# Fitting a nanobody to thioredoxin domain-containing protein 17

The binder covers a largely acidic surface near the C-terminus of thioredoxin domain-containing protein 17 from lice (Phthiraptera), where glutamates and aspartates accompany hydrophobic methionine, leucine and valine side chains.

Target sequence: MVTEVHVDGYDALNELLHSLNPETKLVLYFAGQVNDKGENWCPDCQAAEPIVKEVLEECSKKNFTFIHVSVGSREEWKDPNCKFRTDERFKLTSVPTLIKFHSVERLNDIECQDKENIRMLFEDL

Starting nanobody: EVQLVESGGGVVQPGGSLRLSCAASGSVSSKRKMAWYRQAPGKQRELVALIFRNGAANSADSVKGRFTISRVNAKDTVYLQMNSLRPEDTALYYCYMLQRRGGEASRYWGQGTLVTVSS

A model of the two together, with the target as the first chain:
């Protein structure tokens, strides 16, 4: 069973990560903020969202935590001092980004629209 | 079934370079990811670098900037370019493949190729 969590912003993510068991298997999904209509300011995030959701639904027999992280507004994301860009654990250069936490495995930007890439990312959890 | 054959290991001085190759043969699927793992004596096997079928690639922090995984699209072959080698890189290096066929995943390991870095 996959545990799905949504956090908004860097501080909320950092607090959540500190509260988790160190042995918890984590996938982080970073995307732009959505408005009240469910629209993401990031077109690649908008395209990736249904694909990521579909693959998550295929993972009923897997046991990991999936954290959907909003990086905030487009203006907040474009700031070169954005903590998601500077934190050594993430070092984001684009959204959307999928990171298998404590692993070399990550998918950036358009790579998150390839359903088979996402399946491969989740397979060895 | 798939077979993975590693080559390119050997003895090299610190600061030297090696290029490892892994050729996959048999019933290879385009739906795959490939990786290099290494195991030093008395240590657990560790992931060194990984490449997805579309070319997305990453290396472990311990070798980032020194080791690069790559592939040749026309062949089912992946490479590990190893630069600025250090004695702590001494290990048996294994090729790994995960592939999916008909909705099922299968995992394959090569026999390993030995890399020795000695002064």
């Amino acid at each position: 069973m996959v545990t799905e969590v949504h956090v908004d912003g860097y501080d909320a993510l950092n607090e959540l990560l500190h509260s988790l068991n160190p042995e918890t298997k984590l996938v982080l999904y970073f995307a732009g903020q959505v408005n009240d209509k469910g629209e993401n300011w990031c077109p690649d995030c908008q395209a990736a969202e249904p694909i990521v959701k579909e693959v998550l639904e295929e993972c009923s027999k897997k046991n990991f935590t999936f954290i959907h992280v909003s990086v905030g507004s487009r203006e907040e994301w474009k700031d070169p001092n954005c903590k998601f860009r500077t934190d050594e654990r993430f070092k984001l250069t684009s959204v959307p980004t999928l990171i298998k936490f404590h692993s070399v495995e990550r998918l950036n930007d358009i790579e998150c629209q390839d359903k088979e890439n996402i399946r491969m990312l989740f397979e060895d959890l | 079934e798939v077979q993975l054959v590693e080559s390119g290991g050997g003895v090299v001085q610190p600061g030297g370079s090696l290029r490892l190759s892994c050729a996959a043969s048999g019933s290879v699927s385009s739906k795959r990811k490939m990786a290099w793992y290494r195991q030093a004596p008395g240590k657990q096997r560790e992931l060194v670098a990984l490449i997805f079928r579309n070319g997305a690639a990453n290396s472990a922090d311990s070798v980032k900037g020194r080791f690069t995984i790559s592939r040749v699209n026309a062949k089912d072959t992946v490479y590990l370019q190893m630069n600025s080698l250090r004695p702590e890189d001494t290990a048996l290096y294994y090729c790994y493949m995960l592939q999916r066929r008909g909705g099922e995943a299968s995992r394959y390991w090569g026999q390993g190729t030995l890399v020795t870095v000695s002064s």

All structures and shifts in binding here are computed, not measured. Numbering is sequential along each chain and follows no antibody scheme. Each candidate is compared with the template, the best design so far, and substitutions are always in the binder.

## p.Lys31Phe and p.Ser59Ala

Problem: Lys31 in CDR1 rests against target Glu116, and Ser59 in CDR2 grazes target Val104. What affinity change is expected from p.Lys31Phe with p.Ser59Ala?

Solution: A large decrease. The candidate has no reliable modelled pose. Losing a positive charge near a glutamate may hurt, but neither substitution is tested alone.

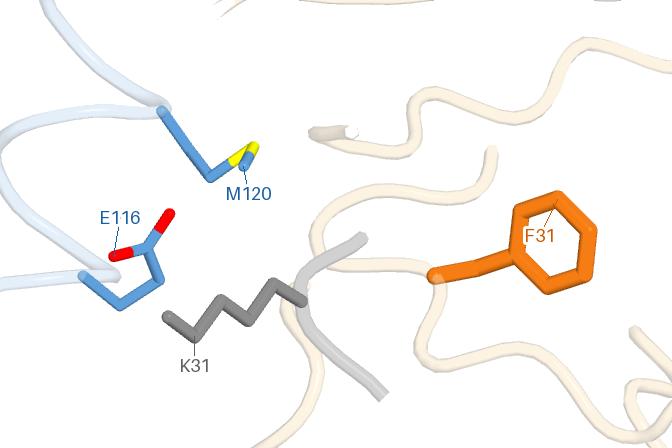
The p.Lys31Phe site, overlaid on the template's pose, with target Glu116 and Met120 (old side chain gray, new orange, target blue). Dashes in these pictures mark polar contacts in a single prediction; only those that persist from model to model count as bonds in the text.

## p.Ser59Lys

Problem: Ser59 makes only glancing contact with target Val104. Is binding predicted to be better with p.Ser59Lys?

Solution: Yes, far better, and this becomes the template. Lys59 also just brushes Val104, so direct contact does not explain the gain. Binder Lys33, Phe52 and Asn58 add packing against target Glu105, while Phe52 leaves target Leu121. Extra positive charge may suit the acidic surface.

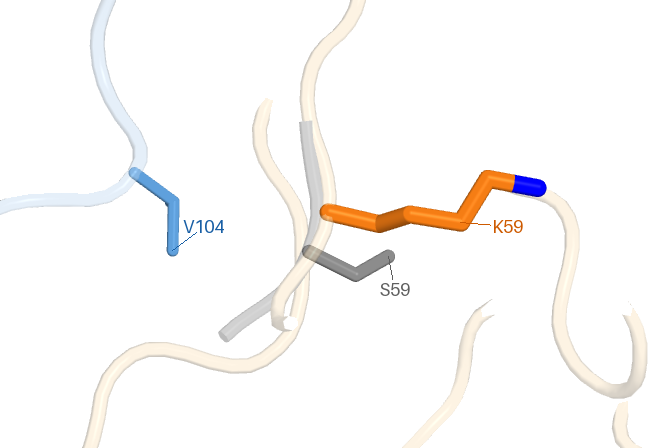
The p.Ser59Lys site beside target Val104.

## p.Ala56Leu and p.Asn58Gln

Problem: In CDR2, Ala56 touches target Glu111. Asn58 lies along target Val104, Glu105 and Arg106, hydrogen bonding to the Arg106 backbone. Would p.Ala56Leu with p.Asn58Gln mature predicted affinity?

Solution: No, it erodes sharply. Leu56 still meets Glu111, and Gln58 keeps the hydrogen bond but loses its Arg106 packing. Binder Lys31, Phe52 and Asn54 each lose an interaction, suggesting that added bulk displaces the binder.

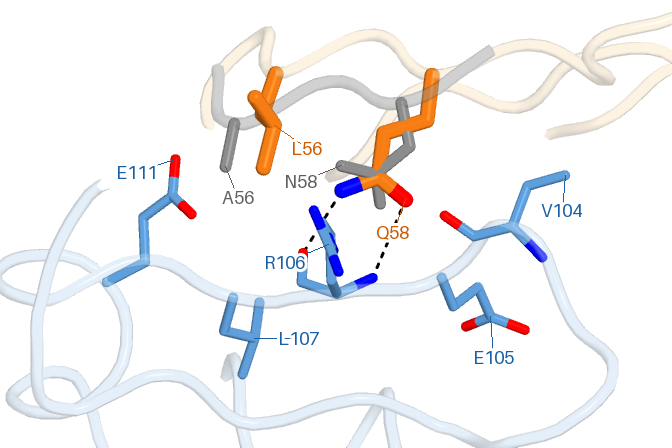
The p.Ala56Leu and p.Asn58Gln sites with target Val104, Glu105, Arg106 and Glu111.

## p.Asn54Ser and p.Asn58Trp

Problem: Asn54 in CDR2 hydrogen bonds to target Asp114 and Asn117, and Asn58 to the target Arg106 backbone. Would p.Asn54Ser with p.Asn58Trp make modelled binding weaker or stronger?

Solution: Much weaker, most likely. Trp58 additionally reaches target Leu107, but Ser54 holds only Asn117, and binder Lys31 and Tyr96 lose polar links to target Glu116 and Asp124. The extra packing apparently cannot compensate.

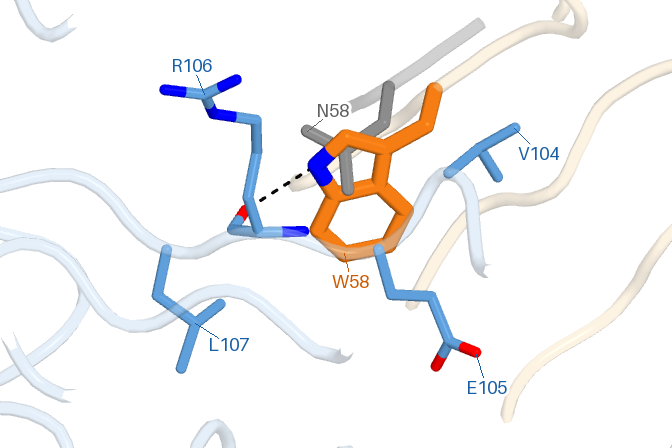
The p.Asn58Trp site against target Val104 through Leu107.

## p.Arg32Lys

Problem: Arg32 in CDR1 skims target Met120. What affinity change is expected for p.Arg32Lys?

Solution: None to speak of, so the template stays. Lys32 preserves both the charge and the marginal contact, which probably explains the tolerance.

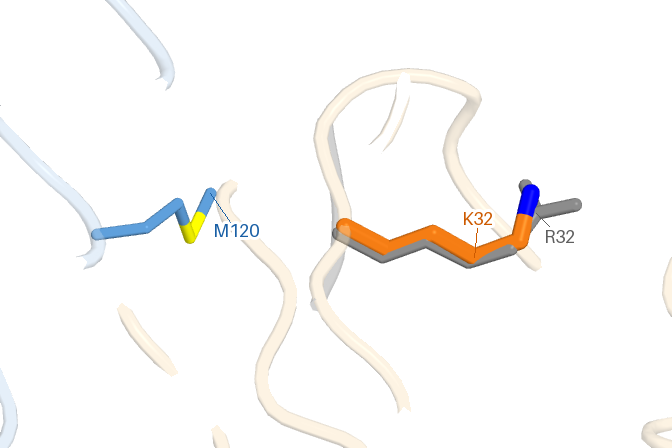
The p.Arg32Lys site near target Met120.

## p.Asn58Phe and p.Lys59Ser

Problem: Asn58 follows target Val104 through Arg106, while Lys59 brushes Val104. Does modelled binding improve with p.Asn58Phe and p.Lys59Ser?

Solution: No, it is far worse. Phe58 retains only Val104, losing the backbone hydrogen bond, and Ser59 makes no lasting contact. Since this also reverses the favorable lysine substitution, both changes plausibly contribute.

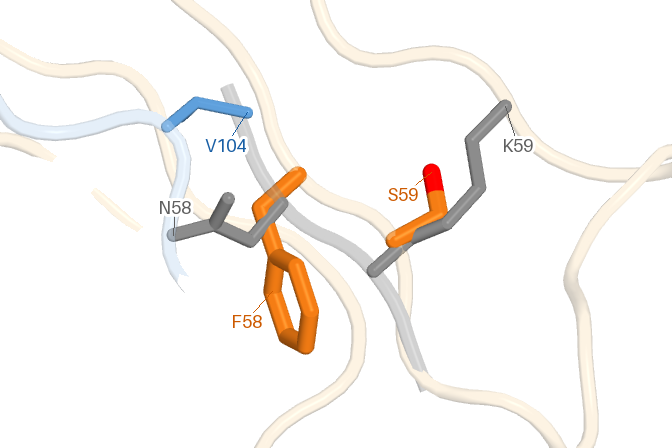
The p.Asn58Phe and p.Lys59Ser sites near target Val104, with the template overlaid on the candidate's pose.

## p.Tyr96Arg

Problem: Tyr96 in CDR3 hydrogen bonds to target Asp124. Would p.Tyr96Arg be predicted to mature affinity?

Solution: No, predicted affinity falls steeply, and no convincing pose emerges. Arginine could pair with aspartate in principle, but this position may need tyrosine's rigid ring and hydroxyl placement.

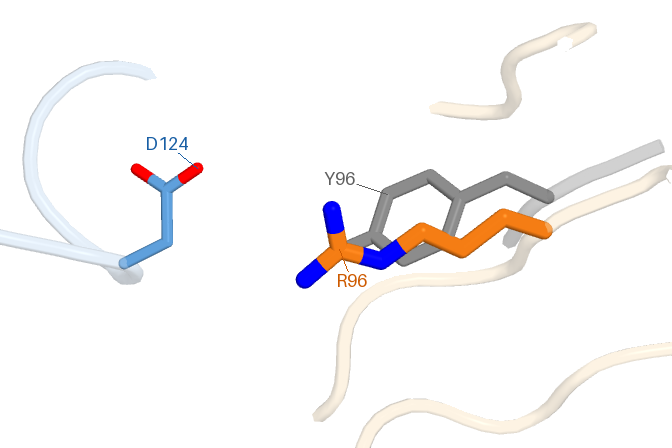
The p.Tyr96Arg site beside target Asp124.

## p.Gly103Ser and p.Ala105Lys

Problem: In CDR3, Gly103 has no consistent partner, and Ala105 touches target Glu123. Would p.Gly103Ser with p.Ala105Lys weaken or strengthen predicted binding?

Solution: Strengthen it, most likely, and both enter the template. Lys105 forms a salt bridge with Glu123 despite nearby target Lys62, while Ser103 remains unengaged. Some packing on target Glu105 and the binder's Lys31 salt bridge are lost. The new bridge probably outweighs these losses, though its effect is not isolated.

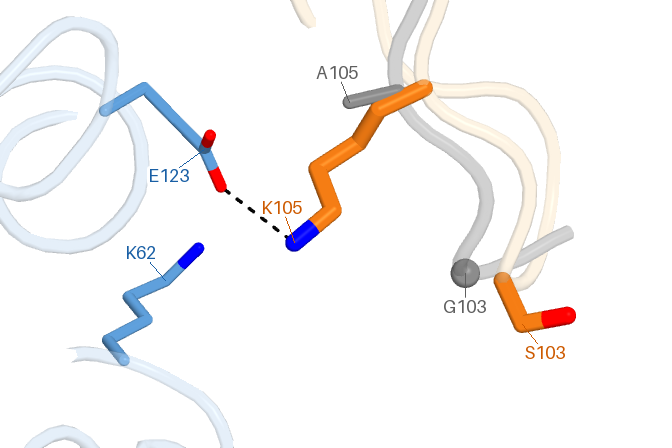
The p.Gly103Ser and p.Ala105Lys sites with target Lys62 and Glu123.

## p.Asn58His

Problem: Asn58 combines packing along target Val104 through Arg106 with a backbone hydrogen bond. What is the expected affinity change for p.Asn58His?

Solution: A large decrease, with no dependable pose. Histidine, like glutamine, tryptophan and phenylalanine, is larger than asparagine, so the site seems to prefer a compact amide.

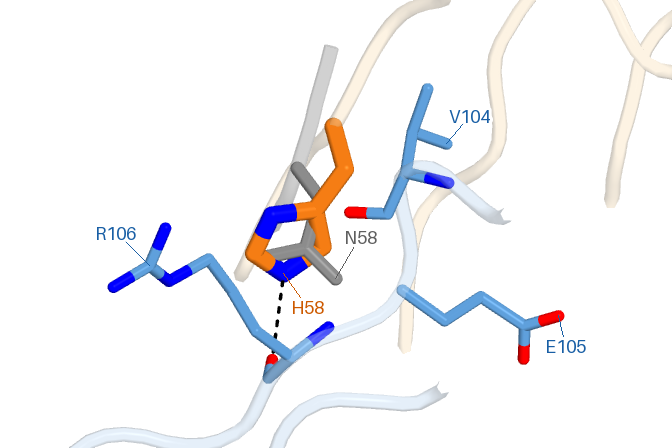
The p.Asn58His site with target Val104, Glu105 and Arg106.

## p.Arg32Thr and p.Leu98Lys

Problem: Arg32 scarcely reaches target Met120, whereas Leu98 in CDR3 sits against target Met120 and Glu123. Is predicted binding better with p.Arg32Thr and p.Leu98Lys?

Solution: No, much worse. The binder's placement becomes uncertain. Putting a charge against methionine may be costly, although removing Arg32 could also matter.

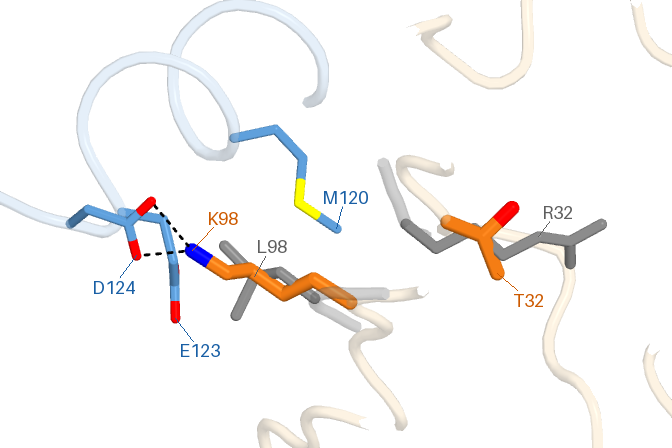
The p.Arg32Thr and p.Leu98Lys sites with target Met120, Glu123 and Asp124.

## p.Arg32Lys and p.Ala56Val

Problem: Arg32 grazes target Met120, and Ala56 meets target Glu111. Would p.Arg32Lys with p.Ala56Val count as affinity-maturing?

Solution: Yes, predicted affinity rises, and both are carried forward. Each position keeps its partner, while binder Phe52 loses a contact with target Leu121. Because p.Arg32Lys alone is neutral on an earlier template, valine is the likelier cause, perhaps through a snugger fit.

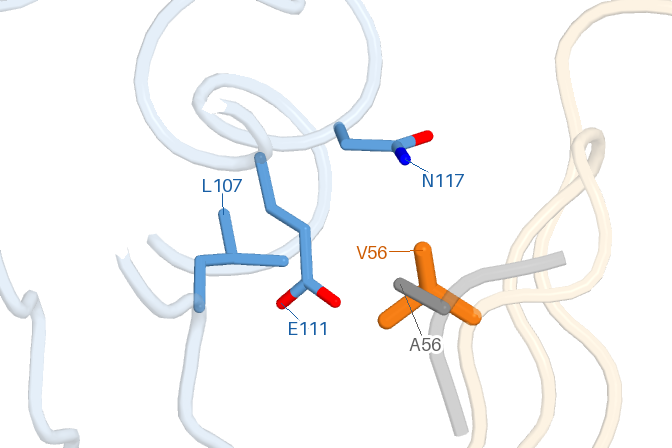
The p.Ala56Val site with target Leu107, Glu111 and Asn117.

## p.Leu50Arg

Problem: Leu50 in CDR2 leans on target Glu105. Would p.Leu50Arg give weaker or stronger computed binding?

Solution: Far weaker, most likely, and no pose can be trusted. Despite the neighboring glutamate, there may be no room for a long, charged side chain.

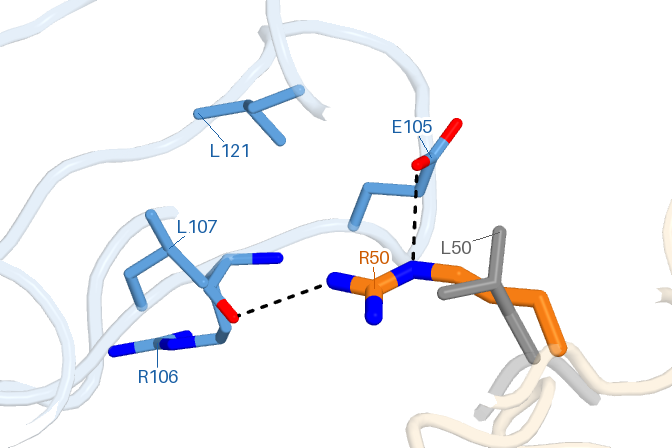
The p.Leu50Arg site with target Glu105, Arg106, Leu107 and Leu121.

## p.Asn54Val

Problem: Asn54 hydrogen bonds to both Asp114 and Asn117 of the target. How is affinity expected to change with p.Asn54Val?

Solution: It drops greatly. Val54 merely presses against Asp114, with a backbone hydrogen bond linking it to Asn117. Serine also loses the Asp114 bond, suggesting that asparagine's amide matters because it serves two partners.

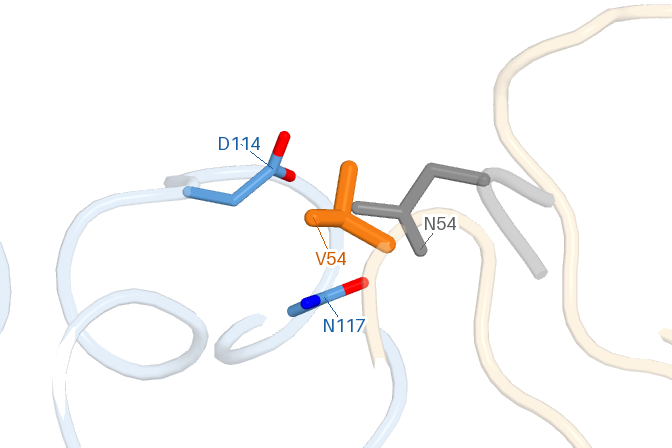
The p.Asn54Val site with target Asp114 and Asn117.

## p.Phe52Glu and p.Lys105Arg

Problem: Phe52 in CDR2 nestles among target Leu107, Asn117 and Met120, and Lys105 pairs with target Glu123. Do p.Phe52Glu and p.Lys105Arg improve predicted binding?

Solution: No, it is far worse, without a credible pose. A carboxylate in a largely hydrophobic patch on an acidic surface is the likelier culprit, though the substitutions are not separated.

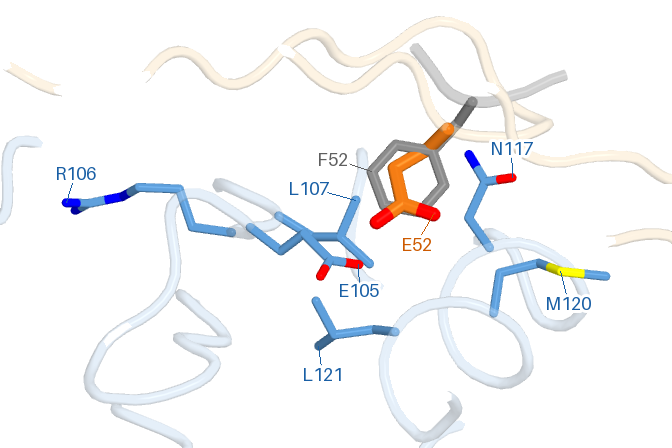
The p.Phe52Glu site, overlaid on the template's pose, with target Leu107, Asn117, Met120 and Leu121.

## p.Arg53Tyr and p.Arg107Lys

Problem: Arg53 in CDR2 forms a salt bridge with target Asp114 and touches Glu116. Arg107 in CDR3 bridges target Glu123 and Asp124. Would p.Arg53Tyr with p.Arg107Lys mature predicted affinity?

Solution: No, it erodes. Tyr53 hydrogen bonds to Asp114 and packs more widely, while Lys107 pairs only with Asp124. Giving up two salt bridges probably costs more than the packing returns.

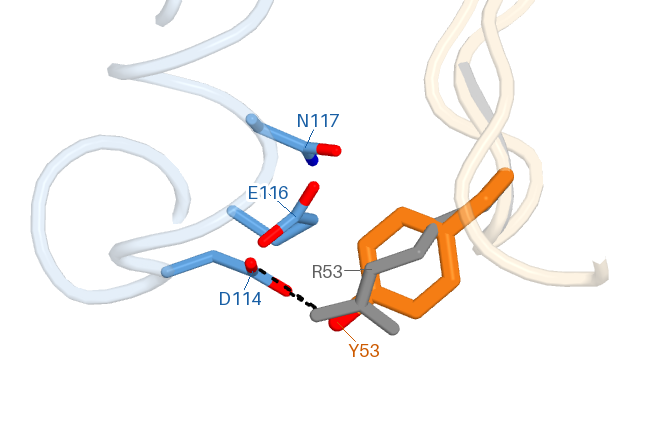
The p.Arg53Tyr site with target Asp114, Glu116 and Asn117.

## p.Phe52Leu and p.Arg107Leu

Problem: Phe52 contacts target Leu107, Asn117 and Met120, while Arg107 holds target Glu123 and Asp124. Would p.Phe52Leu with p.Arg107Leu leave modelled binding weaker or stronger?

Solution: Much weaker, most likely. Leu52 misses target Leu107, and the binder's new Leu107 finds no stable partner. Binder Tyr96 loses its hydrogen bond and Lys105 its salt bridge, although Arg100 gains one with target Glu123. Lost packing and charge pairing may both contribute.

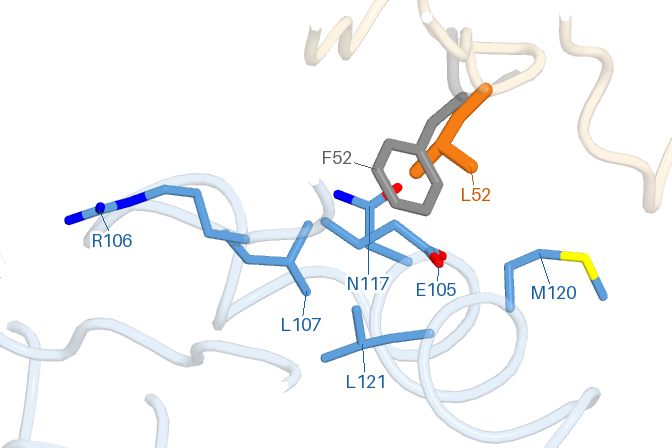
The p.Phe52Leu site with target Leu107, Asn117, Met120 and Leu121.

## p.Phe52Leu and p.Lys105Arg

Problem: Phe52 spans target Leu107, Asn117 and Met120, and Lys105 bridges to target Glu123. What affinity change is expected from p.Phe52Leu with p.Lys105Arg?

Solution: A large decrease. Arg105 keeps the bridge, but binder Arg107 loses its own to Glu123, and Leu52 again misses target Leu107. Every Phe52 replacement fares badly, implicating the ring, though none is tested alone.

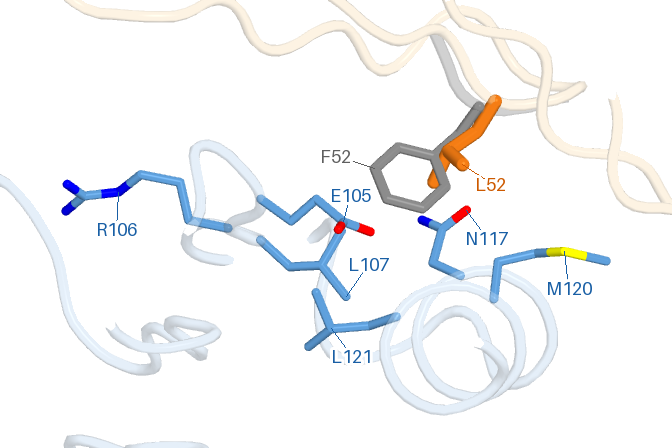
The p.Phe52Leu site among target Glu105, Leu107, Asn117 and Met120.

## The resulting design

The best design carries p.Arg32Lys, p.Ala56Val, p.Ser59Lys, p.Gly103Ser and p.Ala105Lys. It is predicted to bind far better than the starting nanobody, with a confidently modelled interface.

Final sequence: EVQLVESGGGVVQPGGSLRLSCAASGSVSSKKKMAWYRQAPGKQRELVALIFRNGVANKADSVKGRFTISRVNAKDTVYLQMNSLRPEDTALYYCYMLQRRGSEKSRYWGQGTLVTVSS

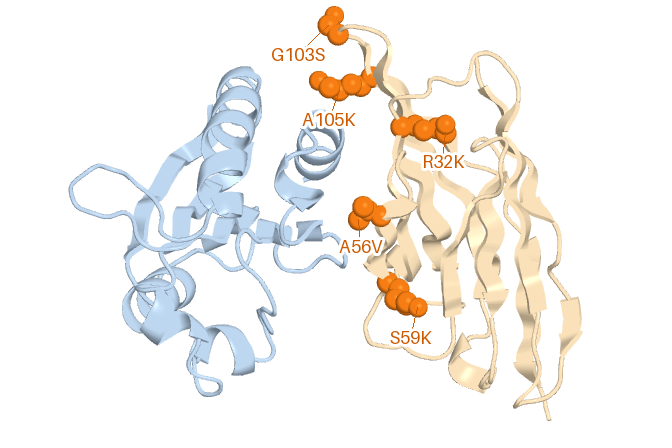
The final complex, with the target pale blue, the binder pale orange and substituted side chains as orange spheres.

## What this target wants

The predictions favor hydrophobic packing supported by well-placed positive charges. On the binder, aromatic Phe52 and aliphatic Leu98 cover target Met120, with Leu50 and compact Val56 packing against glutamates. Lys33, Arg53, Arg100, Lys105 and Arg107 pair with target acids, and lysine is favored at 59 despite minimal contact. Asn54, Asn58 and Tyr96 supply hydrogen bonds.

The predictions disfavor enlarging binder Asn58, removing the Asn54 amide, or placing arginine at 50 or 96 simply because an acid lies nearby. Less directly, paired substitutions argue against replacing Phe52, charging position 98, or giving up the arginines at 53 and 107.